# Designing an antibody against ribosomal protein eS12

The target, small ribosomal subunit protein eS12: MAEEGIAAGGVMDVNTALQEVLKTALIHDGLARGIREAAKALDKRQAHLCVLASNCDEPMYVKLVEALCAEHQINLIKVDDNKKLGEWVGLCKIDREGKPRKVVGCSCVVVKDYGKESQAKDVIEEYFKCKK

The starting antibody Fv, with heavy (HC) and light (LC) chains each numbered sequentially: VH: EVQLQQSGPELVQPGASVKISCKTSGYTFTSYLMHWVKQSHGKSLEWIGGIRPGDGDTSYKQSFKDKATLTVDKSSSTAYMELNSLTSEDSAVYYCATALFAYWGQGTLVTVSA VL: DILLTQSPAILSVSPGERVSFSCRASQSVLFLLHWFQQRINGSPRLLIEYTDDLESGIPSRFSGSGSGTDFTLTINSVESEDIADYYCQQSFQLPRTFGSGTKLEIK

The predicted pose of the binder on its target:
């Protein structure tokens, strides 16, 4: 599902907000990265947000994640590239210029703790309110 | 300490209904799904269904959809399972379980005698 | 429904022996396979979740392994308190299903 920004003030689109939310959560050790850790966090109701890569070639992972999110009423956003998701959540090497390399794909990430309040978090929360 | 206290044993006639209670304490009732499990004659365990206490949403194994009804009372932190149209095949111990099956009630024996 | 087949139905061993319990699923359950112990007249007790995550308070002699369709529960050195029935359970999809069970007996 391609996500476009829905903003009361039009300041930040949803895809940009998602990247910032994931970055902030990563810094605060608030992510569960990968299908196993994500599924456990979803089952234990530790999750505030679930991010699933739509180019996942394992339909069983998609089926599992969708079912867990529905069962526990967890907000789910799909992104179109597991390599980009891996980059956003730090599954890569960072060179001396601050550029990512050796990116490992990540099919699923769960936010357990947003870390700090931010405009990006507010955009994500407003997005789900509008879809509800 | 988490506790799930189930109602006592039931001896009933065929065709009757029974309602089993599962009173919880020691955790936030709405934080986890409540599951119900049947065990006949010390045999294997059979999942009946589950209920989300916050909004009452239920799921059932297909074979129990017309047999069991799951409900909750949030004000008393109590879950209920009603079994209708009882037959001898319904004689079993019934458990409630929560927190991903980490906590179980003591079981309620239901005996259906002809 | 996903069928879980446990083998053997009965394990009979001496104290101190290593034992393994097998659980085979009729289709992949990924890693969402859990193990329970049930002593006589007792309620089921969660031992291991998600294939190999040992539940808090469970002795370290218990361990789990496997993936997909083939899973194993192992007791490294059996003690008399381990006399019980053992069940596997999958949470990959609804309905949740339990295995047929393996009874552990101590000689």
């Amino acid at each position: 599902m391609a996500e476009e920004g829905i903003a009361a003030g039009g300041v930040m689109d949803v895809n940009t907000a998602l990247q910032e939310v994931l970055k902030t959560a990563l810094i605060h050790d608030g992510l569960a990265r990968g299908i196993r850790e994500a599924a456990k966090a979803l089952d234990k109701r530790q999750a505030h947000l679930c991010v699933l890569a739509s180019n996942c070639d394992e339909p069983m992972y998609v089926k599992l994640v969708e079912a867990l999110c529905a069962e526990h009423q967890i907000n789910l956003i799909k992104v179109d590239d597991n390599k980009k998701l891996g980059e956003w959540v730090g599954l890569c090497k960072i060179d001396r210029e601050g550029k990512p390399r050796k990116v490992v794909g990540c099919s699923c990430v769960v936010v357990k703790d947003y870390g700090k309040e931010s405009q990006a978090k507010d955009v994500i929360e407003e997005y789900f309110k509008c879809k509800k | 300490e988490v506790q799930l206290q189930q109602s006592g044993p039931e001896l009933v006639q065929p065709g009757a209904s029974v309602k089993i209670s599962c009173k919880t304490s020691g955790y936030t009732f709405t934080s986890y799904l409540m599951h119900w499990v049947k065990q006949s004659h010390g045999k294997s365990l059979e999942w009946i269904g589950g209920i989300r206490p916050g909004d009452g949403d239920t799921s059932y194994k297909q074979s129990f959809k017309d047999k069991a009804t799951l409900t909750v009372d949030k004000s008393s932190s109590t879950a209920y399972m009603e079994l209708n149209s009882l037959t001898s095949e319904d004689s079993a111990v019934y458990y409630c379980a929560t927190a991903l099956f980490a906590y179980w009630g003591q079981g309620t024996l239901v005996t259906v005698s002809a | 429904d996903i069928l879980l087949t446990q083998s053997p139905a009965i394990l009979s061993v001496s104290p101190g022996e290593r034992v393994s319990f097998s659980c085979r699923a009729s289709q992949s359950v990924l890693f969402l396979l859990h193990w329970f112990q049930q002593r006589i007249n007792g309620s089921p007790r969660l031992l291991i979740e998600y294939t190999d995550d040992l539940e808090s308070g469970i002795p370290s002699r218990f361990s789990g392994s496997g993936s997909g369709t083939d899973f194993t529960l192992t007791i490294n050195s059996v003690e008399s308190e381990d006399i019980a029935d053992y069940y596997c359970q999958q949470s990959f999809q609804l309905p949740r299903t339990f295995g047929s069970g393996t009874k552990l007996e101590i000689k």

All structures and binding effects here, however plausible, were computed rather than measured.

## Candidate 1

HC Tyr32 to Arg in CDR-H1 was paired with LC Leu32 to Asp in CDR-L1. The tyrosine had grazed target Lys44 and Arg45, while the leucine had rested against target Leu64. The calculation strongly disfavored the pair, and no reliable pose emerged. Both substitutions were plausible culprits: one put positive charge near basic residues, the other negative charge against a hydrophobic one.

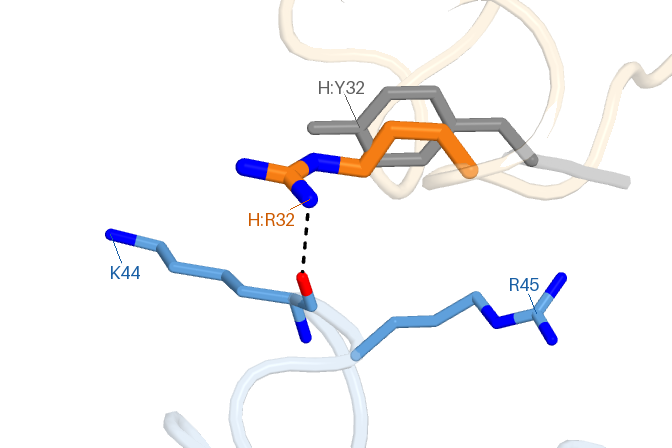
HC Tyr32 to Arg near target Lys44 and Arg45, with the old side chain gray, the new one orange and target residues blue. Each close-up shows one of several predicted models, with close polar atoms joined by dashes; the discussion ignores those that don't recur across predictions.

## Candidate 2

LC Tyr50 to Arg in CDR-L2 came with LC Phe92 to His in CDR-L3. The tyrosine had packed against target Lys40 and Asp43, hydrogen bonding to Asp43 and the Arg36 backbone. The phenylalanine had covered target Met60 and Leu64. By the score, this candidate was far inferior to the start, and its placement was uncertain. Arginine may have been repelled by its basic neighbors, and histidine offered a less hydrophobic ring.

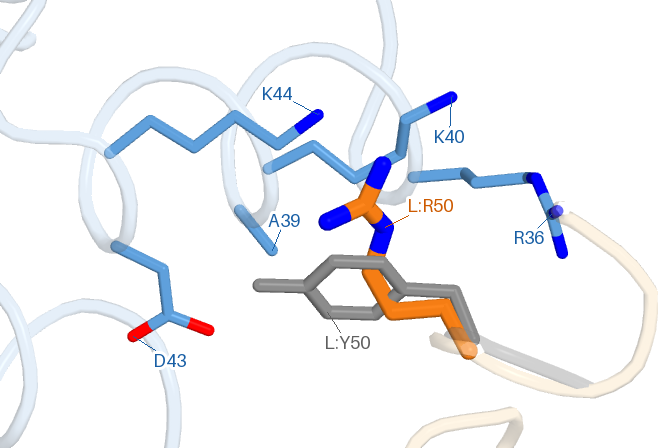
LC Tyr50 to Arg, overlaid on the earlier pose, near target Arg36, Lys40 and Asp43.

## Candidate 3

LC Asp53 to Met replaced a CDR-L2 residue that formed salt bridges with target Arg36 and Lys40. It was expected to hurt binding badly. The complex could not be modelled confidently, probably because neutral methionine could not pair with either charge.

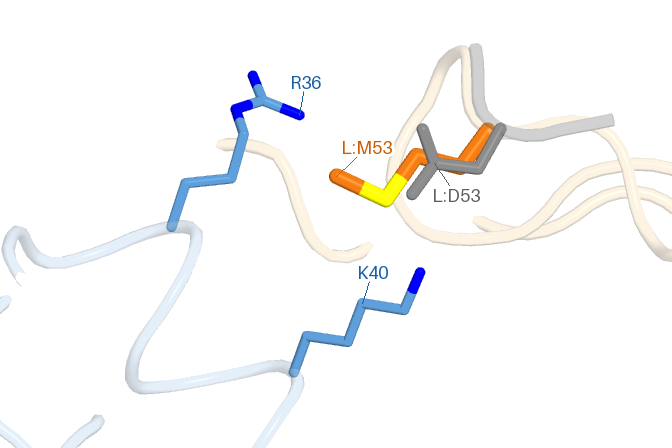
LC Asp53 to Met beside target Arg36 and Lys40.

## Candidate 4

CDR-L1 received two substitutions, LC Ser28 to Phe and LC Phe31 to Gln. The serine had touched target Met60, and the phenylalanine had lain against target Arg36 and Ala39. The combination was heavily disfavored by the calculation and gave no dependable structure. Losing an aromatic face on the target helix, or crowding Met60, could have been responsible.

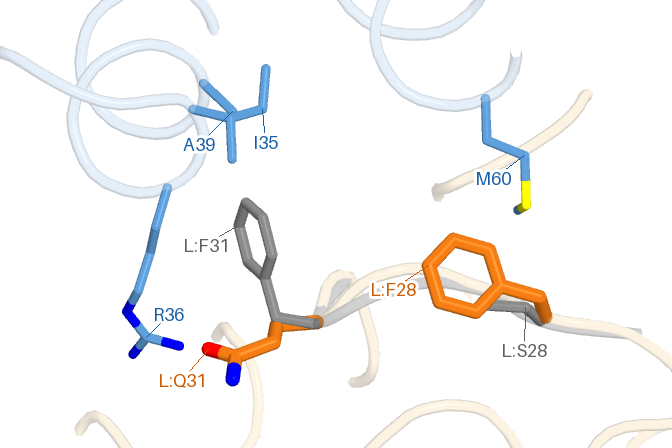
LC Phe31 to Gln and LC Ser28 to Phe, overlaid on the earlier pose, with target Arg36, Ala39 and Met60.

## Candidate 5

LC Glu55 to Val changed a CDR-L2 residue with no lasting target contact. The result was superior by the score and replaced the start as the current lead. Valine made no consistent contact either, and LC Gln93 lost its hydrogen bond to target Lys63, so the contacts did not explain the gain.

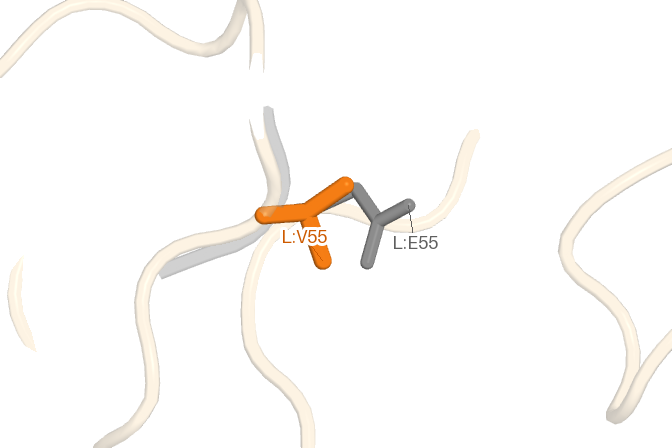
LC Glu55 to Val, with no target residue close enough to draw.

## Candidate 6

HC Leu33 to Trp in CDR-H1 accompanied LC Ser28 to Val. The old residues had packed against target Glu71 and Met60, respectively. The calculation disfavored this candidate relative to the current lead.

Valine still met Met60, but tryptophan only brushed target Arg45 and Glu71. Although LC Phe31 and LC Tyr50 gained packing, LC Asp53 lost its salt bridge to target Arg36, and packing on target Gln73 and Leu64 diminished. The bulky tryptophan may have shifted the interface, though it was not tested alone.

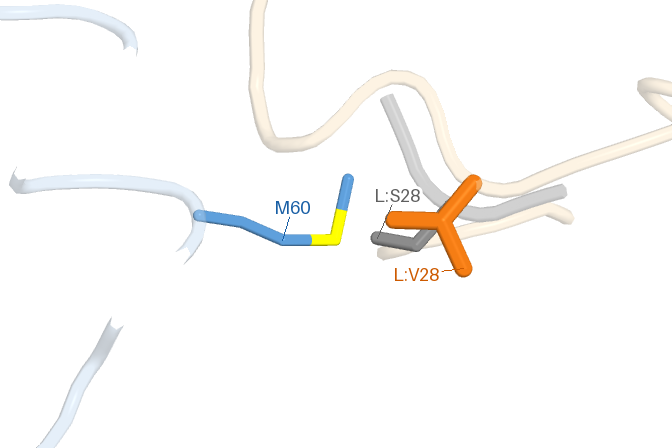
LC Ser28 to Val next to target Met60.

## Candidate 7

LC Glu49 to Ala shortened a framework residue that formed a salt bridge with target Lys44. This design was much inferior by the score and had no trustworthy pose. The charge pair apparently mattered, even though it came from outside the CDRs.

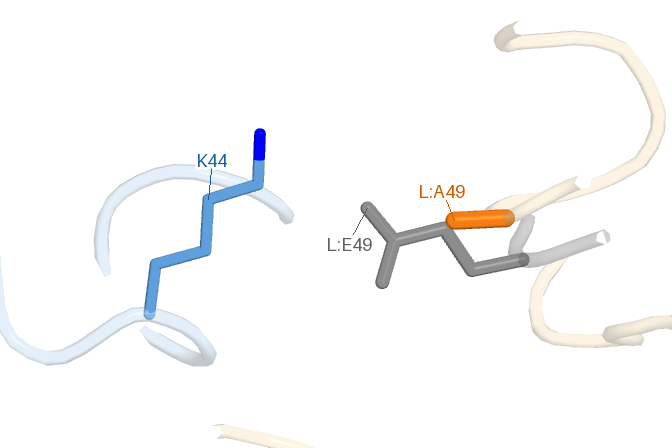
LC Glu49 to Ala near target Lys44.

## Candidate 8

HC Tyr32 to Ile was combined with LC Leu30 to Trp in CDR-L1. In the current lead, the tyrosine leaned on target Lys44 and the leucine on target Met60 and Tyr61. Together, the substitutions were expected to hurt severely. The binding geometry was unresolved; perhaps tryptophan was too large for that patch, or isoleucine could not replace the tyrosine ring.

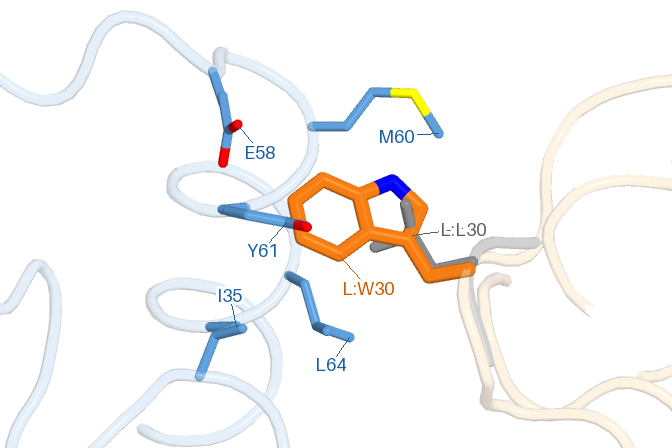
LC Leu30 to Trp, overlaid on the earlier pose, near target Met60, Tyr61 and Leu64.

## Candidate 9

HC Arg52 to Tyr in CDR-H2 came with LC Tyr50 to Phe. The arginine had hydrogen bonded to the backbone of target Glu71 and packed against Gln73, while the tyrosine's contacts included a hydrogen bond to target Asp43. The calculation sharply disfavored the pair and settled on no convincing pose. Removing the arginine's hydrogen bond donors or the tyrosine's hydroxyl could each have been costly.

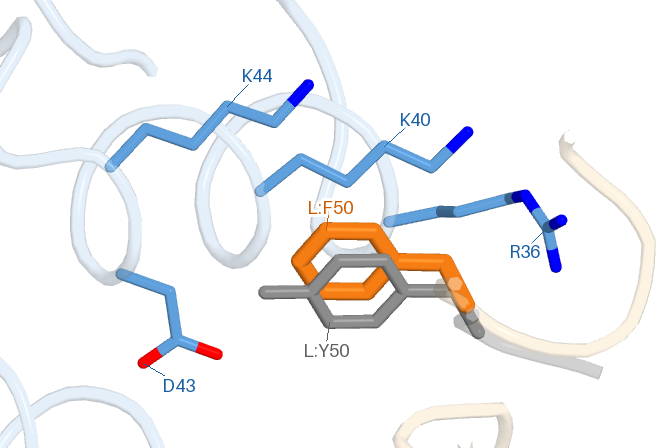
LC Tyr50 to Phe among target Arg36, Lys40, Asp43 and Lys44.

## Candidate 10

LC Phe31 to Tyr added a hydroxyl to a ring nestled against target Ile35, Arg36 and Ala39. By the score, it was far inferior to the current lead. No reliable complex was predicted, suggesting that the site lacked either room or a hydrogen bond partner for the hydroxyl.

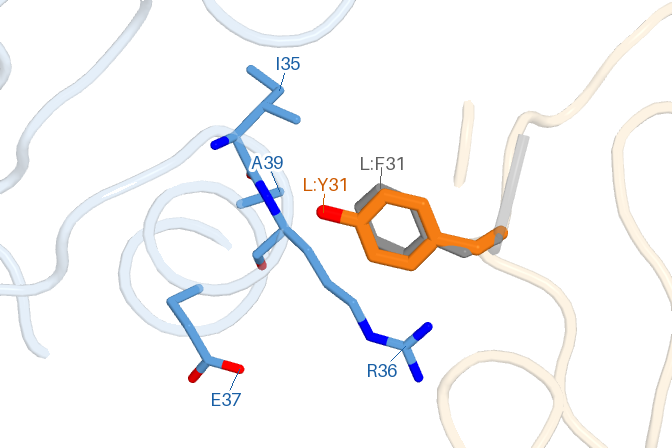
LC Phe31 to Tyr beside target Ile35, Arg36, Glu37 and Ala39.

## Candidate 11

HC Arg52 to His and LC Asp53 to Asn altered the residues that had engaged target Glu71 and Gln73, and target Arg36 and Lys40, respectively. The pair was expected to hurt greatly, and its contacts could not be assigned. Asparagine kept aspartate's shape without its charge, so lost salt bridges were again a likely cause, although the shorter histidine may have contributed.

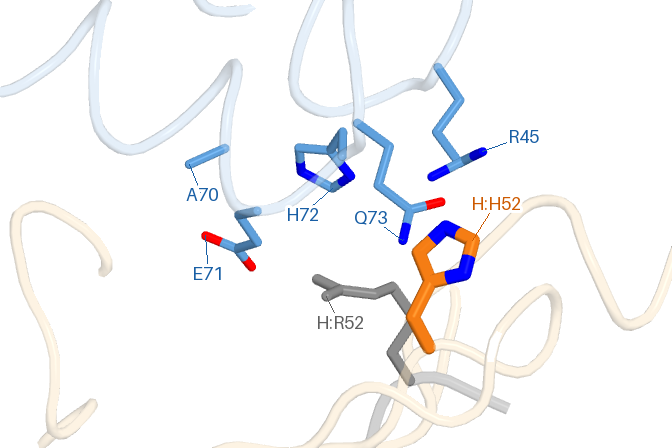
HC Arg52 to His near target Ala70, Glu71, His72 and Gln73.

## Candidate 12

HC Ser31 to Thr in CDR-H1 joined HC Leu100 to Asn in CDR-H3. The serine had made a backbone hydrogen bond to target Arg45, and the leucine had sat against target Asp43 and Lys44. Favored by the calculation, this candidate became the current lead.

Threonine kept the backbone bond, while asparagine packed against target Asp43 and hydrogen bonded to its backbone and side chain. Elsewhere, hydrogen bonds appeared from the HC Thr30 backbone to target Arg45 and from HC Arg52 to the target Ala70 backbone, and HC Leu33 reached target His72. An amide plausibly suited this polar spot better than leucine, but neither substitution was isolated.

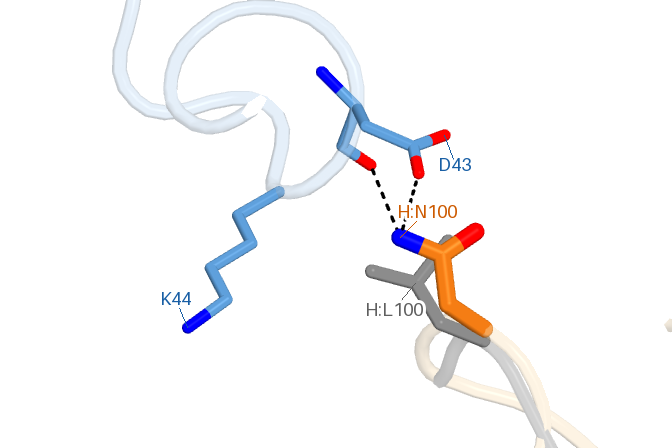
HC Leu100 to Asn beside target Asp43 and Lys44.

## Candidate 13

HC Leu33 to Ile and LC Leu32 to Met replaced one leucine that touched target Glu71 and His72 and another that touched target Leu64. The pair was expected to help, and both were carried into the current lead.

Isoleucine retained only Glu71, and methionine stayed on Leu64. HC Thr31 and HC Tyr32 gained packing against target Arg45, while HC Thr30 lost its bond to Arg45 and HC Asn100 its bond to the target Asp43 side chain. A subtly better fit may have outweighed those losses.

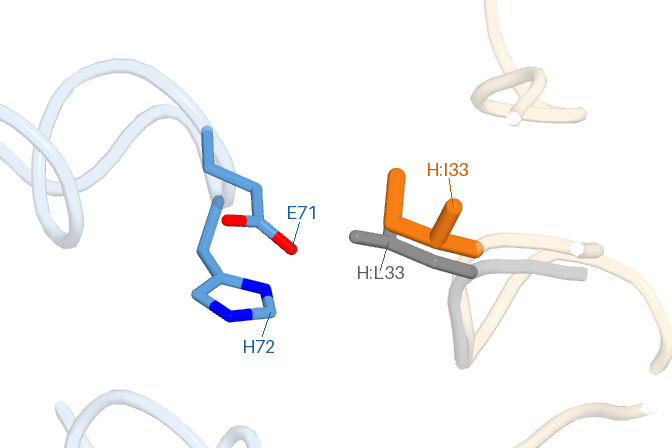
HC Leu33 to Ile near target Glu71 and His72.

## Candidate 14

HC Ile33 to Phe and LC Met32 to Arg changed the same positions, which faced target Glu71 and Leu64. The result was about level by the score, so the current lead stayed.

Phenylalanine kept the Glu71 contact. Arginine formed a salt bridge with target Asp43 and lay along target Leu64 and Leu68. LC Phe31 also reached Leu64, but HC Arg52 lost a hydrogen bond to target Gln73. Arginine's long aliphatic stem probably stood in for methionine, with gains and losses roughly cancelling.

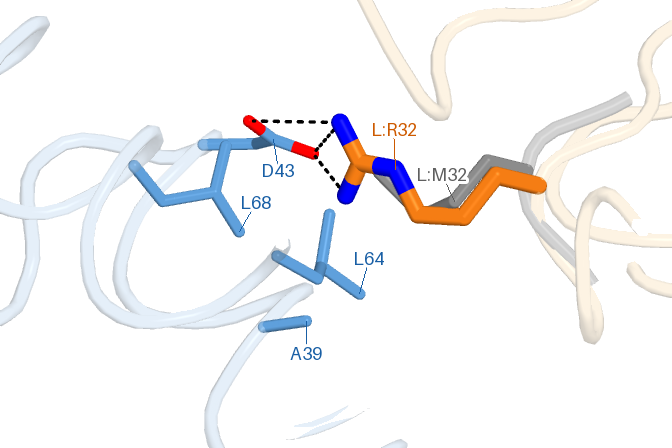
LC Met32 to Arg among target Asp43, Leu64 and Leu68.

## Candidate 15

LC Leu30 to Asn was paired with LC Thr51 to Trp in CDR-L2. The leucine had covered target Met60 and Tyr61, whereas the threonine had only skimmed target Arg36. The calculation disfavored this candidate by a wide margin, leaving its pose in doubt. Asparagine may have matched the hydrophobic patch poorly, or tryptophan may have crowded the area around Arg36.

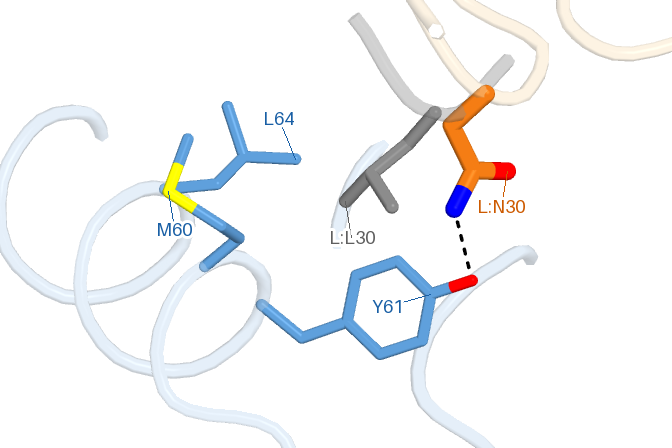
LC Leu30 to Asn near target Met60, Tyr61 and Leu64.

## The final design and what eS12 wanted

Candidate 13 was the best overall, far superior to the start by the score and with a confidently predicted interface. It carried HC Ser31 to Thr, HC Leu33 to Ile, HC Leu100 to Asn, LC Leu32 to Met and LC Glu55 to Val.

Its sequence: VH: EVQLQQSGPELVQPGASVKISCKTSGYTFTTYIMHWVKQSHGKSLEWIGGIRPGDGDTSYKQSFKDKATLTVDKSSSTAYMELNSLTSEDSAVYYCATANFAYWGQGTLVTVSA VL: DILLTQSPAILSVSPGERVSFSCRASQSVLFMLHWFQQRINGSPRLLIEYTDDLVSGIPSRFSGSGSGTDFTLTINSVESEDIADYYCQQSFQLPRTFGSGTKLEIK

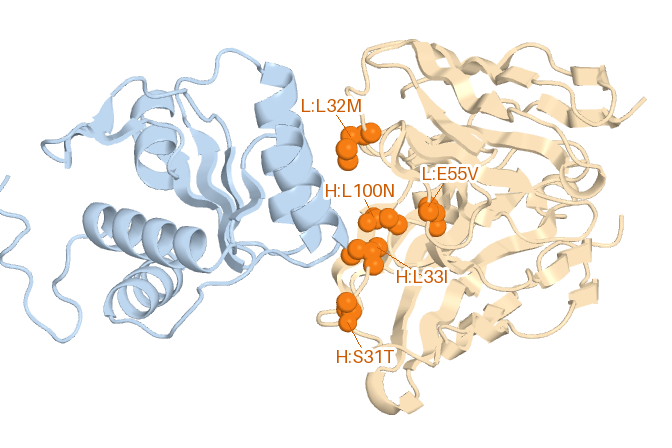
The final complex, with the target pale blue, the binder pale orange and side chains that differ from the start as orange spheres.

The predictions favored acidic side chains opposite target Arg36, Lys40 and Lys44. LC Glu49 and LC Asp53 had the clearest support, with LC Asp52 adding a salt bridge and LC Tyr50 supplying a ring and hydrogen bonds. They also favored nonpolar packing: LC Phe31 against target Ile35 and Ala39, and LC Leu30, Met32 and Phe92 over target Met60, Tyr61 and Leu64.

Elsewhere, the preferred model used polar partners, with HC Asn100 at target Asp43, the HC Thr31 backbone at target Arg45, and HC Arg52 and LC Arg96 at target Glu71. The compact HC Ile33 packed alongside them.

The predictions argued against neutralizing LC Glu49 or LC Asp53, or adding a hydroxyl to LC Phe31. Paired substitutions also cautioned, less conclusively, against placing arginine by the target's basic residues, putting short polar side chains on its hydrophobic patch, and introducing tryptophan at the interface.